Side-chain replacements in a minibinder against a MarR family regulator

A tyrosine projects from a helix of the target, a bacterial MarR family EPS-associated transcriptional regulator, offering a broad aromatic face among small, polar and aliphatic neighbours. The surface around it is the site for a 77-residue minibinder. All structures and binding effects described here come from computation rather than measurement.

The target sequence is MTEKQTKSGSKVNTEVTLQVMAHLQENPKDTQRQIAGKLGVSLGSINYCIKALISKGFLKVENFRKSSNKLGYTYLLTPSGIHEKTNLTVSFLKRKQREYVELEAEISALRAEVAKMEEQERREPE

The starting binder is QLLTEEEIAAIENPDLRELHRAHNENVESGGAAGEEFDRTFGQFARKYPESARRFLRKEGFLDPELYFETNVEKYGQ

The two are predicted to dock like this:
Amino acid sequence: MTEKQTKSGSKVNTEVTLQVMAHLQENPKDTQRQIAGKLGVSLGSINYCIKALISKGFLKVENFRKSSNKLGYTYLLTPSGIHEKTNLTVSFLKRKQREYVELEAEISALRAEVAKMEEQERREPE
Amino acid sequence: QLLTEEEIAAIENPDLRELHRAHNENVESGGAAGEEFDRTFGQFARKYPESARRFLRKEGFLDPELYFETNVEKYGQ
Repeated sequence: MTEKQTKSGSKVNTEVTLQVMAHLQENPKDTQRQIAGKLGVSLGSINYCIKALISKGFLKVENFRKSSNKLGYTYLLTPSGIHEKTNLTVSFLKRKQREYVELEAEISALRAEVAKMEEQERREPE
Repeated sequence: QLLTEEEIAAIENPDLRELHRAHNENVESGGAAGEEFDRTFGQFARKYPESARRFLRKEGFLDPELYFETNVEKYGQ
């Protein structure tokens, strides 16, 4: 077990967690298969995420009988889950804002390099 | 609950050891290794369907029959 895995997993886990919470707020009766399909995330990741949310008290699951041998599930955000969703949204926005600033700087540097190359071509045509 | 490496090593069936290791990796990665776990599970469940169902119940998977059917269909062939 290395320290590097905890840092990387936290970033990826936050985005998927927010997507799952947002999806369930609008679709509390979707199956894990439907959630996985709609979000483009593996079923194993969805199962982990939902279990983690329940364990932390952010999500409540209610089982009910659909037919003689089938259970349905309703996934409901708790009040603390709604609060956590807000916190994750703010954190994700701040991360994306930082990434946007970094990308703008990279684009600006590339534009300057292209302009330098084009100026050199006019002075020393190849 | 995740098994320790010592507990996994004591398991006689090597396919079941691999399943537990893949599960640990998925949990420890915060779900990032979920597809790798799905594939390992589907392959295991094709060979050992009742052991696979017991695994899901023991590990507390929500909606275990849906999980079983989905991954056997997708990866068990």

Each candidate carries one or two replacements in the binder and is compared with the baseline, the best design up to that point.

With G to P at position 30, the candidate looks like a large step backward in predicted binding. Binder G30 lies in a loop and only grazes target N13 and Y48, and with proline no reliable complex is modelled. Glycine permits backbone angles that the proline ring forbids, so the loop may need that freedom, or simply have little room.

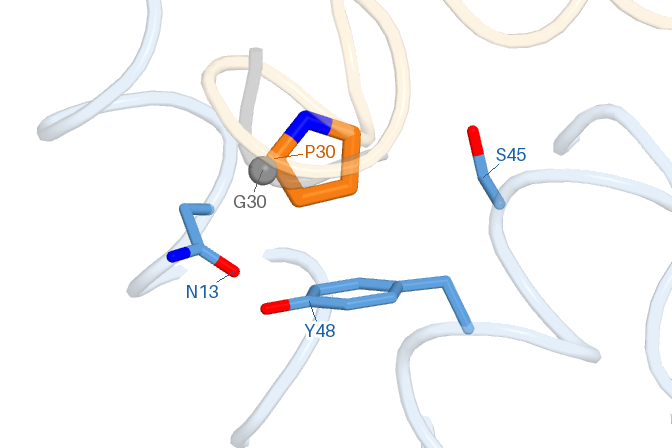
G to P at position 30 is shown with target N13, S45 and Y48, the old residue in gray, the new in orange and the target's in blue. Dashes in these pictures mark polar contacts in a single prediction; some don't hold up in repeat predictions, and the text doesn't count them.

The expected effect on affinity of E to K at position 59 is severely detrimental. Binder E59, in helix 4, forms a backbone hydrogen bond to target K51, whereas the lysine candidate cannot be placed with confidence. Lysine has the same backbone atoms, so repulsion from the positively charged K51 is a plausible cause.

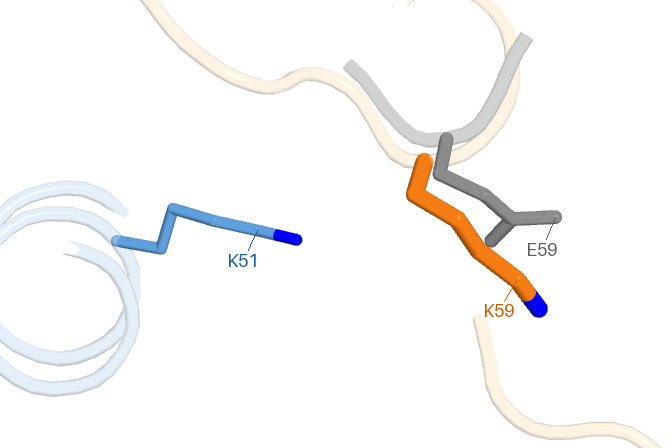
E to K at position 59 is shown with target K51.

Replacing D to G at position 38 probably makes a much worse binder, by prediction. From helix 3, binder D38 hydrogen-bonds to the backbone of target L43 and G44 and rests against L43. With glycine, no convincing binding mode emerges. A carboxylate suits exposed backbone NH groups, and removing it likely removes an anchor.

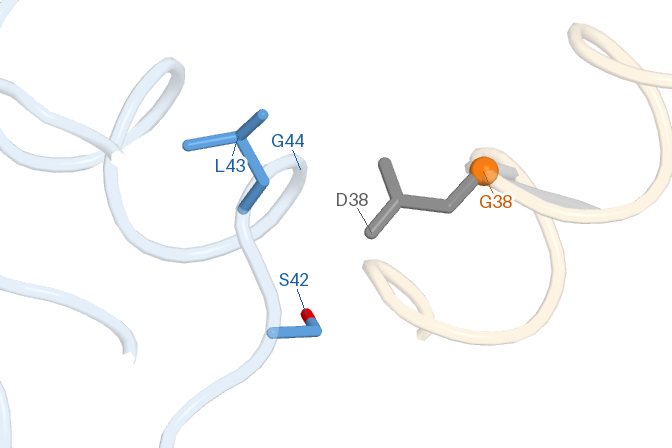
D to G at position 38 is laid onto the earlier pose, beside target S42, L43 and G44.

Introduced together, V to M at position 27 and R to K at position 57 give an improved predicted affinity. Binder position 27, in helix 2, lies against target Y48 both before and after, while position 57, in helix 4, makes no lasting target contact with either side chain. The longer, flexible methionine may fit the ring better than branched valine, although neither replacement is tested alone. Both enter the baseline.

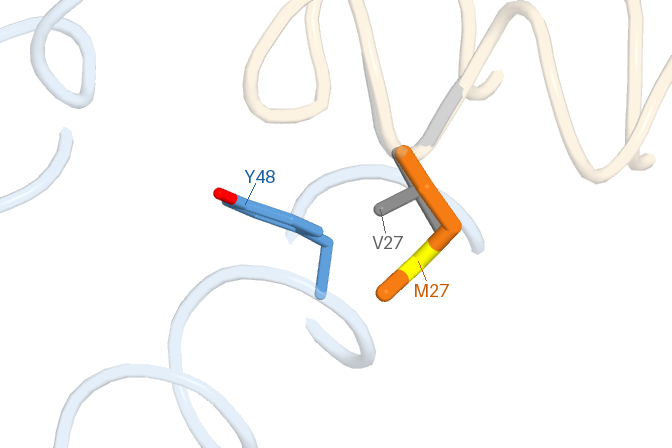
V to M at position 27 is shown with target Y48.

If N to F at position 26 is introduced, binding is predicted to improve. The asparagine, in binder helix 2, scarcely reaches target G44 and Y48, but phenylalanine packs against both. Glycine leaves an open patch on the target helix, which a flat, nonpolar ring can plausibly cover while meeting the tyrosine one turn away. The gain comes even though binder F61 parts from target N47 and binder L66 from target T31. This candidate becomes the baseline.

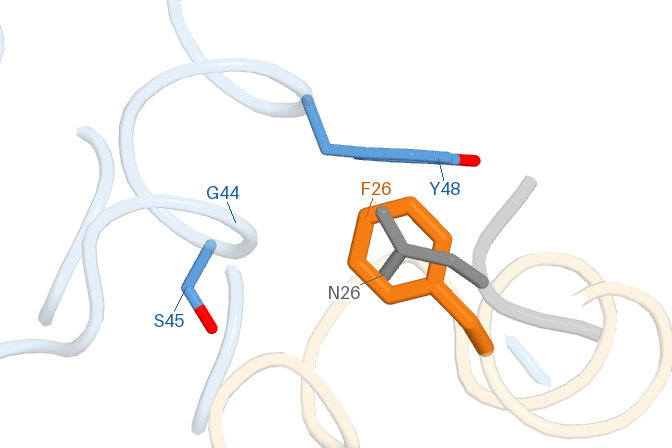
N to F at position 26 is shown with target G44, S45 and Y48.

For L to E at position 66, the conclusion is that modelled binding holds steady. In binder helix 5, leucine leans on target R33, whereas glutamate hydrogen-bonds to target T31 and the backbone of R33. The new bonds may only repay the lost packing and the cost of drawing a carboxylate out of water. The baseline keeps leucine.

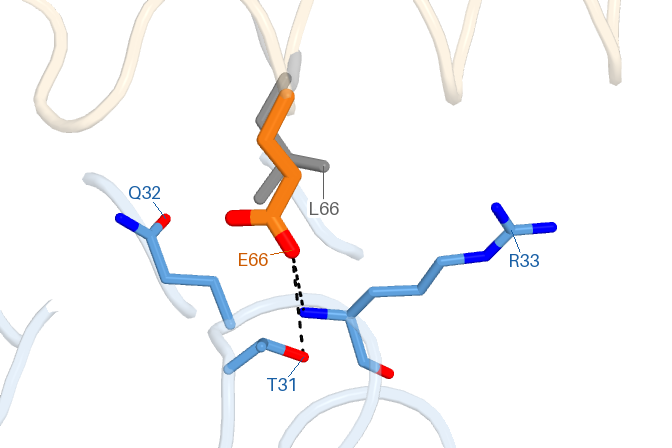
L to E at position 66 is shown with target T31, Q32 and R33.

With E to D at position 28, the candidate looks level with the baseline in predicted binding. Binder E28, in helix 2, has no persistent partner on the target, and aspartate merely brushes target K7. Shortening a peripheral side chain while keeping its charge appears to matter little, and the replacement is not retained.

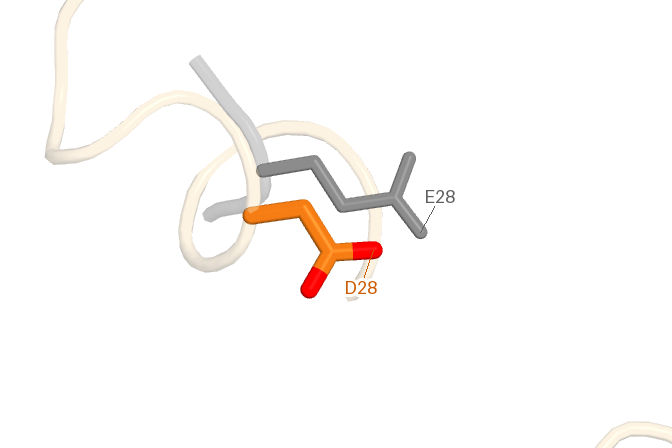
E to D at position 28 is shown, with no target residue near enough to draw.

The computed effect on affinity of G to Y at position 30 is strongly detrimental. In the present baseline, binder G30 makes a backbone hydrogen bond to target N13, while the tyrosine candidate yields no trustworthy complex. That residues as different as proline and tyrosine both fare badly suggests that the loop depends on glycine's small size or backbone freedom.

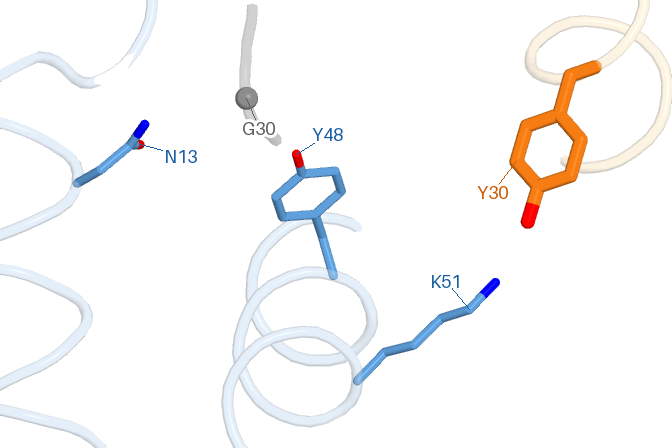
G to Y at position 30 is laid onto the earlier pose, beside target N13, Y48 and K51.

The replacement E to M at position 59 is probably neutral for predicted binding. The backbone hydrogen bond to target K51 survives the loss of the negative charge. The earlier lysine result therefore seems to reflect the added positive charge more than the missing glutamate. The baseline is unchanged.

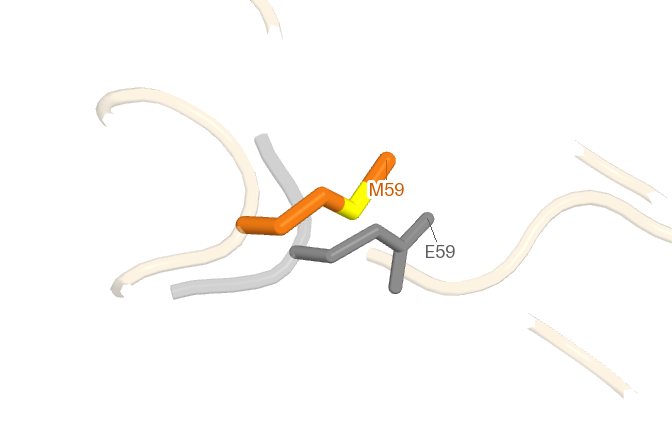
E to M at position 59 is shown, with no target residue close enough to appear.

Introduced into the binder, F to M at position 26 gives a compromised predicted affinity. Methionine still covers target G44 but no longer packs against Y48. Binder G30 also loses its bond to target N13, although binder F61 returns to target N47. Nonpolar character alone seems insufficient: of the three residues tried here, only phenylalanine settles against both G44 and Y48, and it stays.

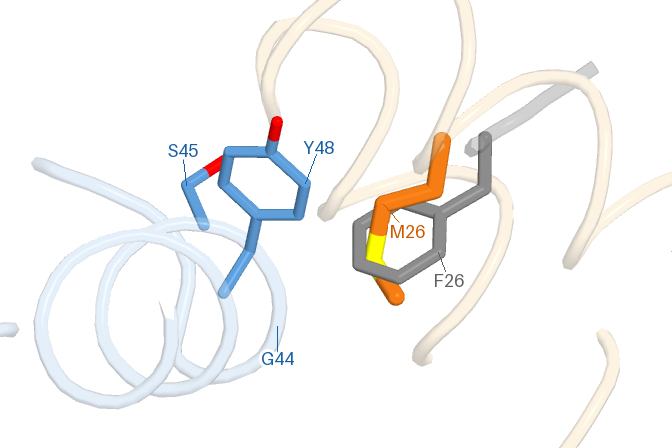
F to M at position 26 is shown with target G44, S45 and Y48.

If S to Q at position 29 and E to P at position 59 are introduced together, binding is expected to weaken. Binder S29, in helix 2, lightly touches target N13, whereas glutamine finds no stable contact. Proline keeps the backbone bond to target K51. Elsewhere, binder G30, G31 and E35 lose their backbone bonds to target N13, S45 and S42, respectively, which new packing of binder F26 on target S45 and binder F61 on target N47 apparently does not offset. Neither replacement can be blamed separately, and neither is kept.

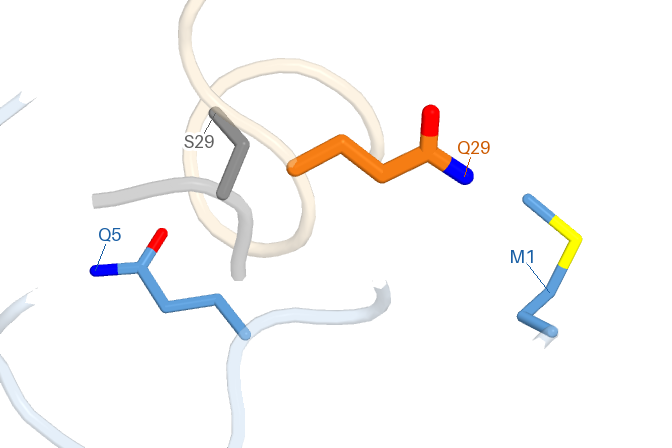
S to Q at position 29 is shown with target M1 and Q5.

For E to P at position 28, the finding is that predicted binding stays level. Neither residue engages the target consistently. Proline often disturbs a helix, and the contacts do not explain why it is tolerated here. The baseline retains glutamate.

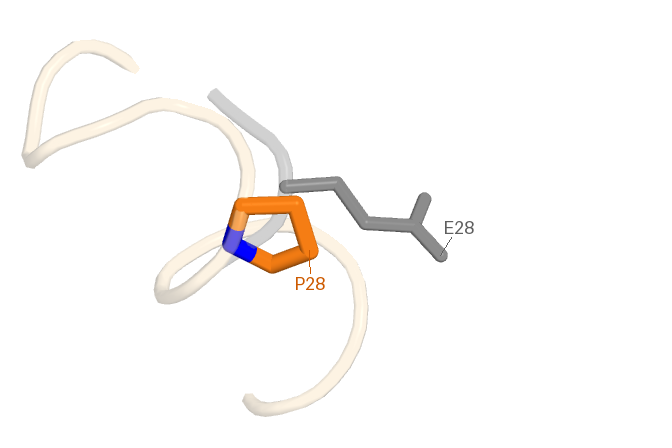
E to P at position 28 is shown, with no target residue within drawing distance.

With L to E at position 66 and T to F at position 70, the candidate looks like an even trade in modelled binding. Glutamate now only skims target T31 and R33, in place of leucine's packing on R33. Binder T70, also in helix 5, hydrogen-bonds to target R33 and touches L43, whereas phenylalanine packs against both without the bond. Binder G30 loses its bond to target N13, and binder D38 its packing on target L43. The ring's added surface may balance these losses, and the pair is not carried forward.

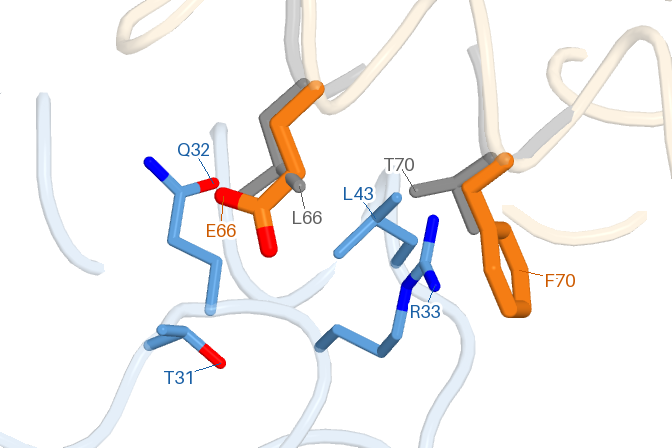
T to F at position 70 and L to E at position 66 are shown with target T31, Q32, R33 and L43.

The predicted effect on affinity of E to R at position 28 with D to S at position 38 is severely detrimental. No dependable bound arrangement is found. Binder E28 has no steady contact to lose, while D38 holds the backbone of target L43 and G44, for which the shorter, uncharged serine may be inadequate. Given the glycine result, position 38 is the likelier cause, though arginine could contribute.

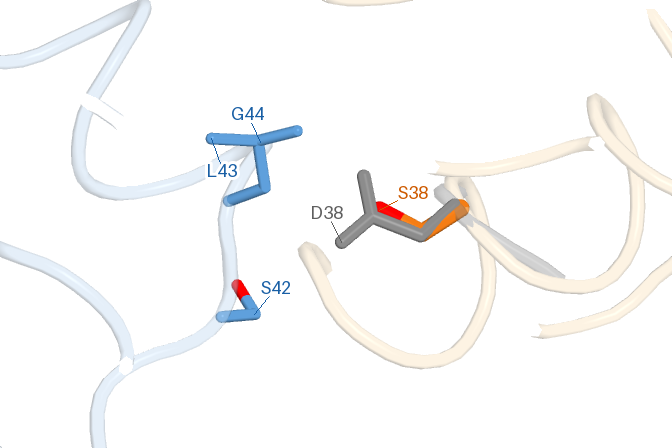
D to S at position 38 is laid onto the earlier pose, beside target S42, L43 and G44.

The replacement L to G at position 66 is probably a neutral change in computed affinity. Glycine gives up the packing on target R33, and the hydrogen bonds from binder T70 to target R33 and binder G30 to target N13 also disappear. Binder E73, however, gains a salt bridge with R33, which may compensate. Leucine remains in the baseline.

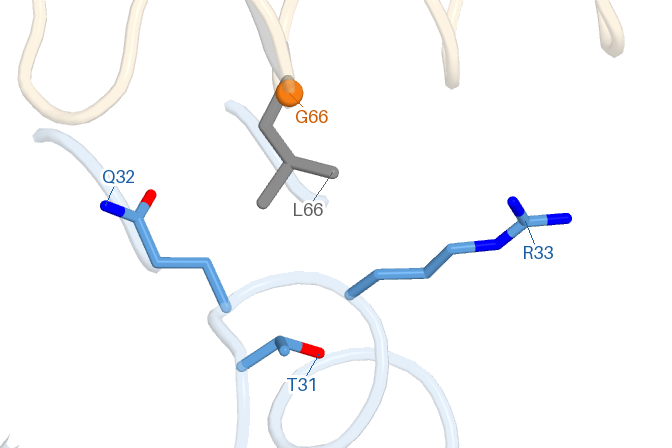
L to G at position 66 is shown with target T31, Q32 and R33.

Introduced into binder helix 3, G to N at position 34 gives a reduced predicted affinity. Glycine sits just within reach of target S42, G44 and S45. Asparagine makes a backbone hydrogen bond to S42, but binder E35 loses its own, while binder F26 and F61 gain packing on target S45 and N47, respectively. A side chain at this close approach may shift the binder into a poorer fit, and glycine is kept.

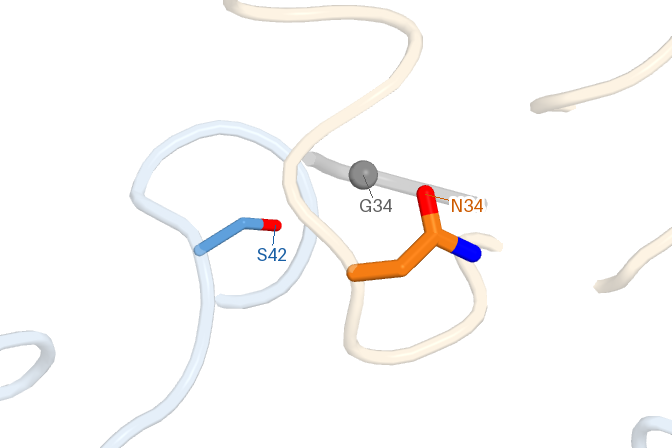
G to N at position 34 is shown with target S42, the old binder laid onto the new pose.

If E to Q at position 59 is introduced, binding is expected to stay about the same. Glutamine preserves the backbone bond to target K51 and roughly the shape of glutamate. Like methionine, it suggests that the negative charge is dispensable. The baseline stands.

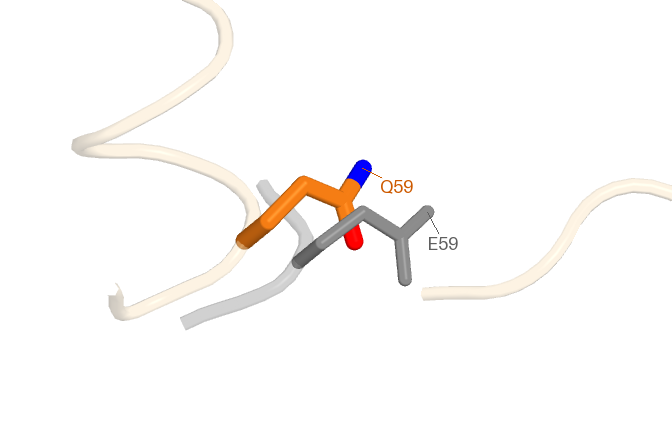
E to Q at position 59 is shown, with no target residue near enough to include.

For E to N at position 28 with E to Q at position 35, the result is that predicted binding holds steady. Position 28 remains without a regular target contact, and position 35, in binder helix 3, keeps its backbone bond to target S42. A main-chain bond presumably has little need of the side chain's charge. Neither replacement is adopted.

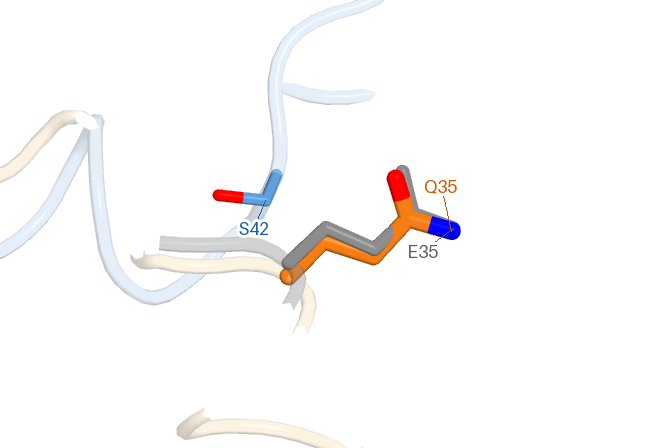
E to Q at position 35 is shown with target S42.

The best design overall carries N to F at position 26, V to M at position 27 and R to K at position 57. It is predicted to bind far better than the starting binder, and its interface is modelled with confidence.

Its sequence is QLLTEEEIAAIENPDLRELHRAHNEFMESGGAAGEEFDRTFGQFARKYPESARRFLKKEGFLDPELYFETNVEKYGQ

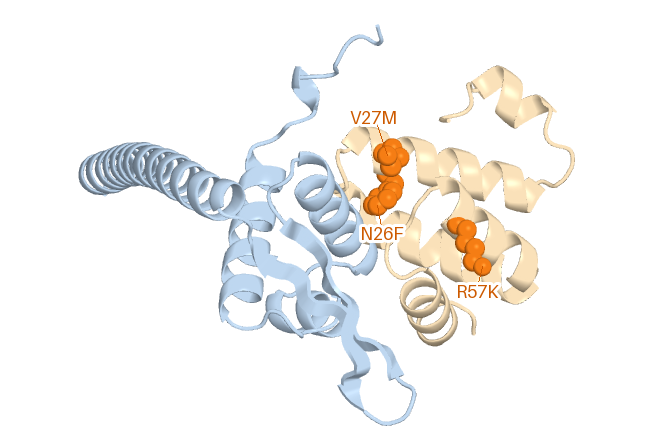
The whole final complex is shown with the target in pale blue, the binder in pale orange and the side chains that differ from the start as orange spheres.

Against this target, the predictions favor an aromatic ring at binder position 26, spanning target G44 and Y48, with a nonpolar neighbour such as methionine at position 27. They also favor aspartate at position 38, bonded to the backbone of target L43 and G44. Between these points the binder's main chain runs close to target N13, S42 and S45, and glycine is preferred at binder positions 30 and 34. Binder L62 against target N47, I50 and K51, binder D63 against target Y73 and binder Y67 against target L43 extend the interface, although no candidate tests them.

Binder positions 28 and 66 accept varied side chains with little predicted change, and position 59, which meets target K51 through its backbone, accepts glutamate, glutamine or methionine. The predictions disfavor lysine at position 59, proline or bulk at position 30, asparagine at position 34, and loss of either the ring at position 26 or the carboxylate at position 38.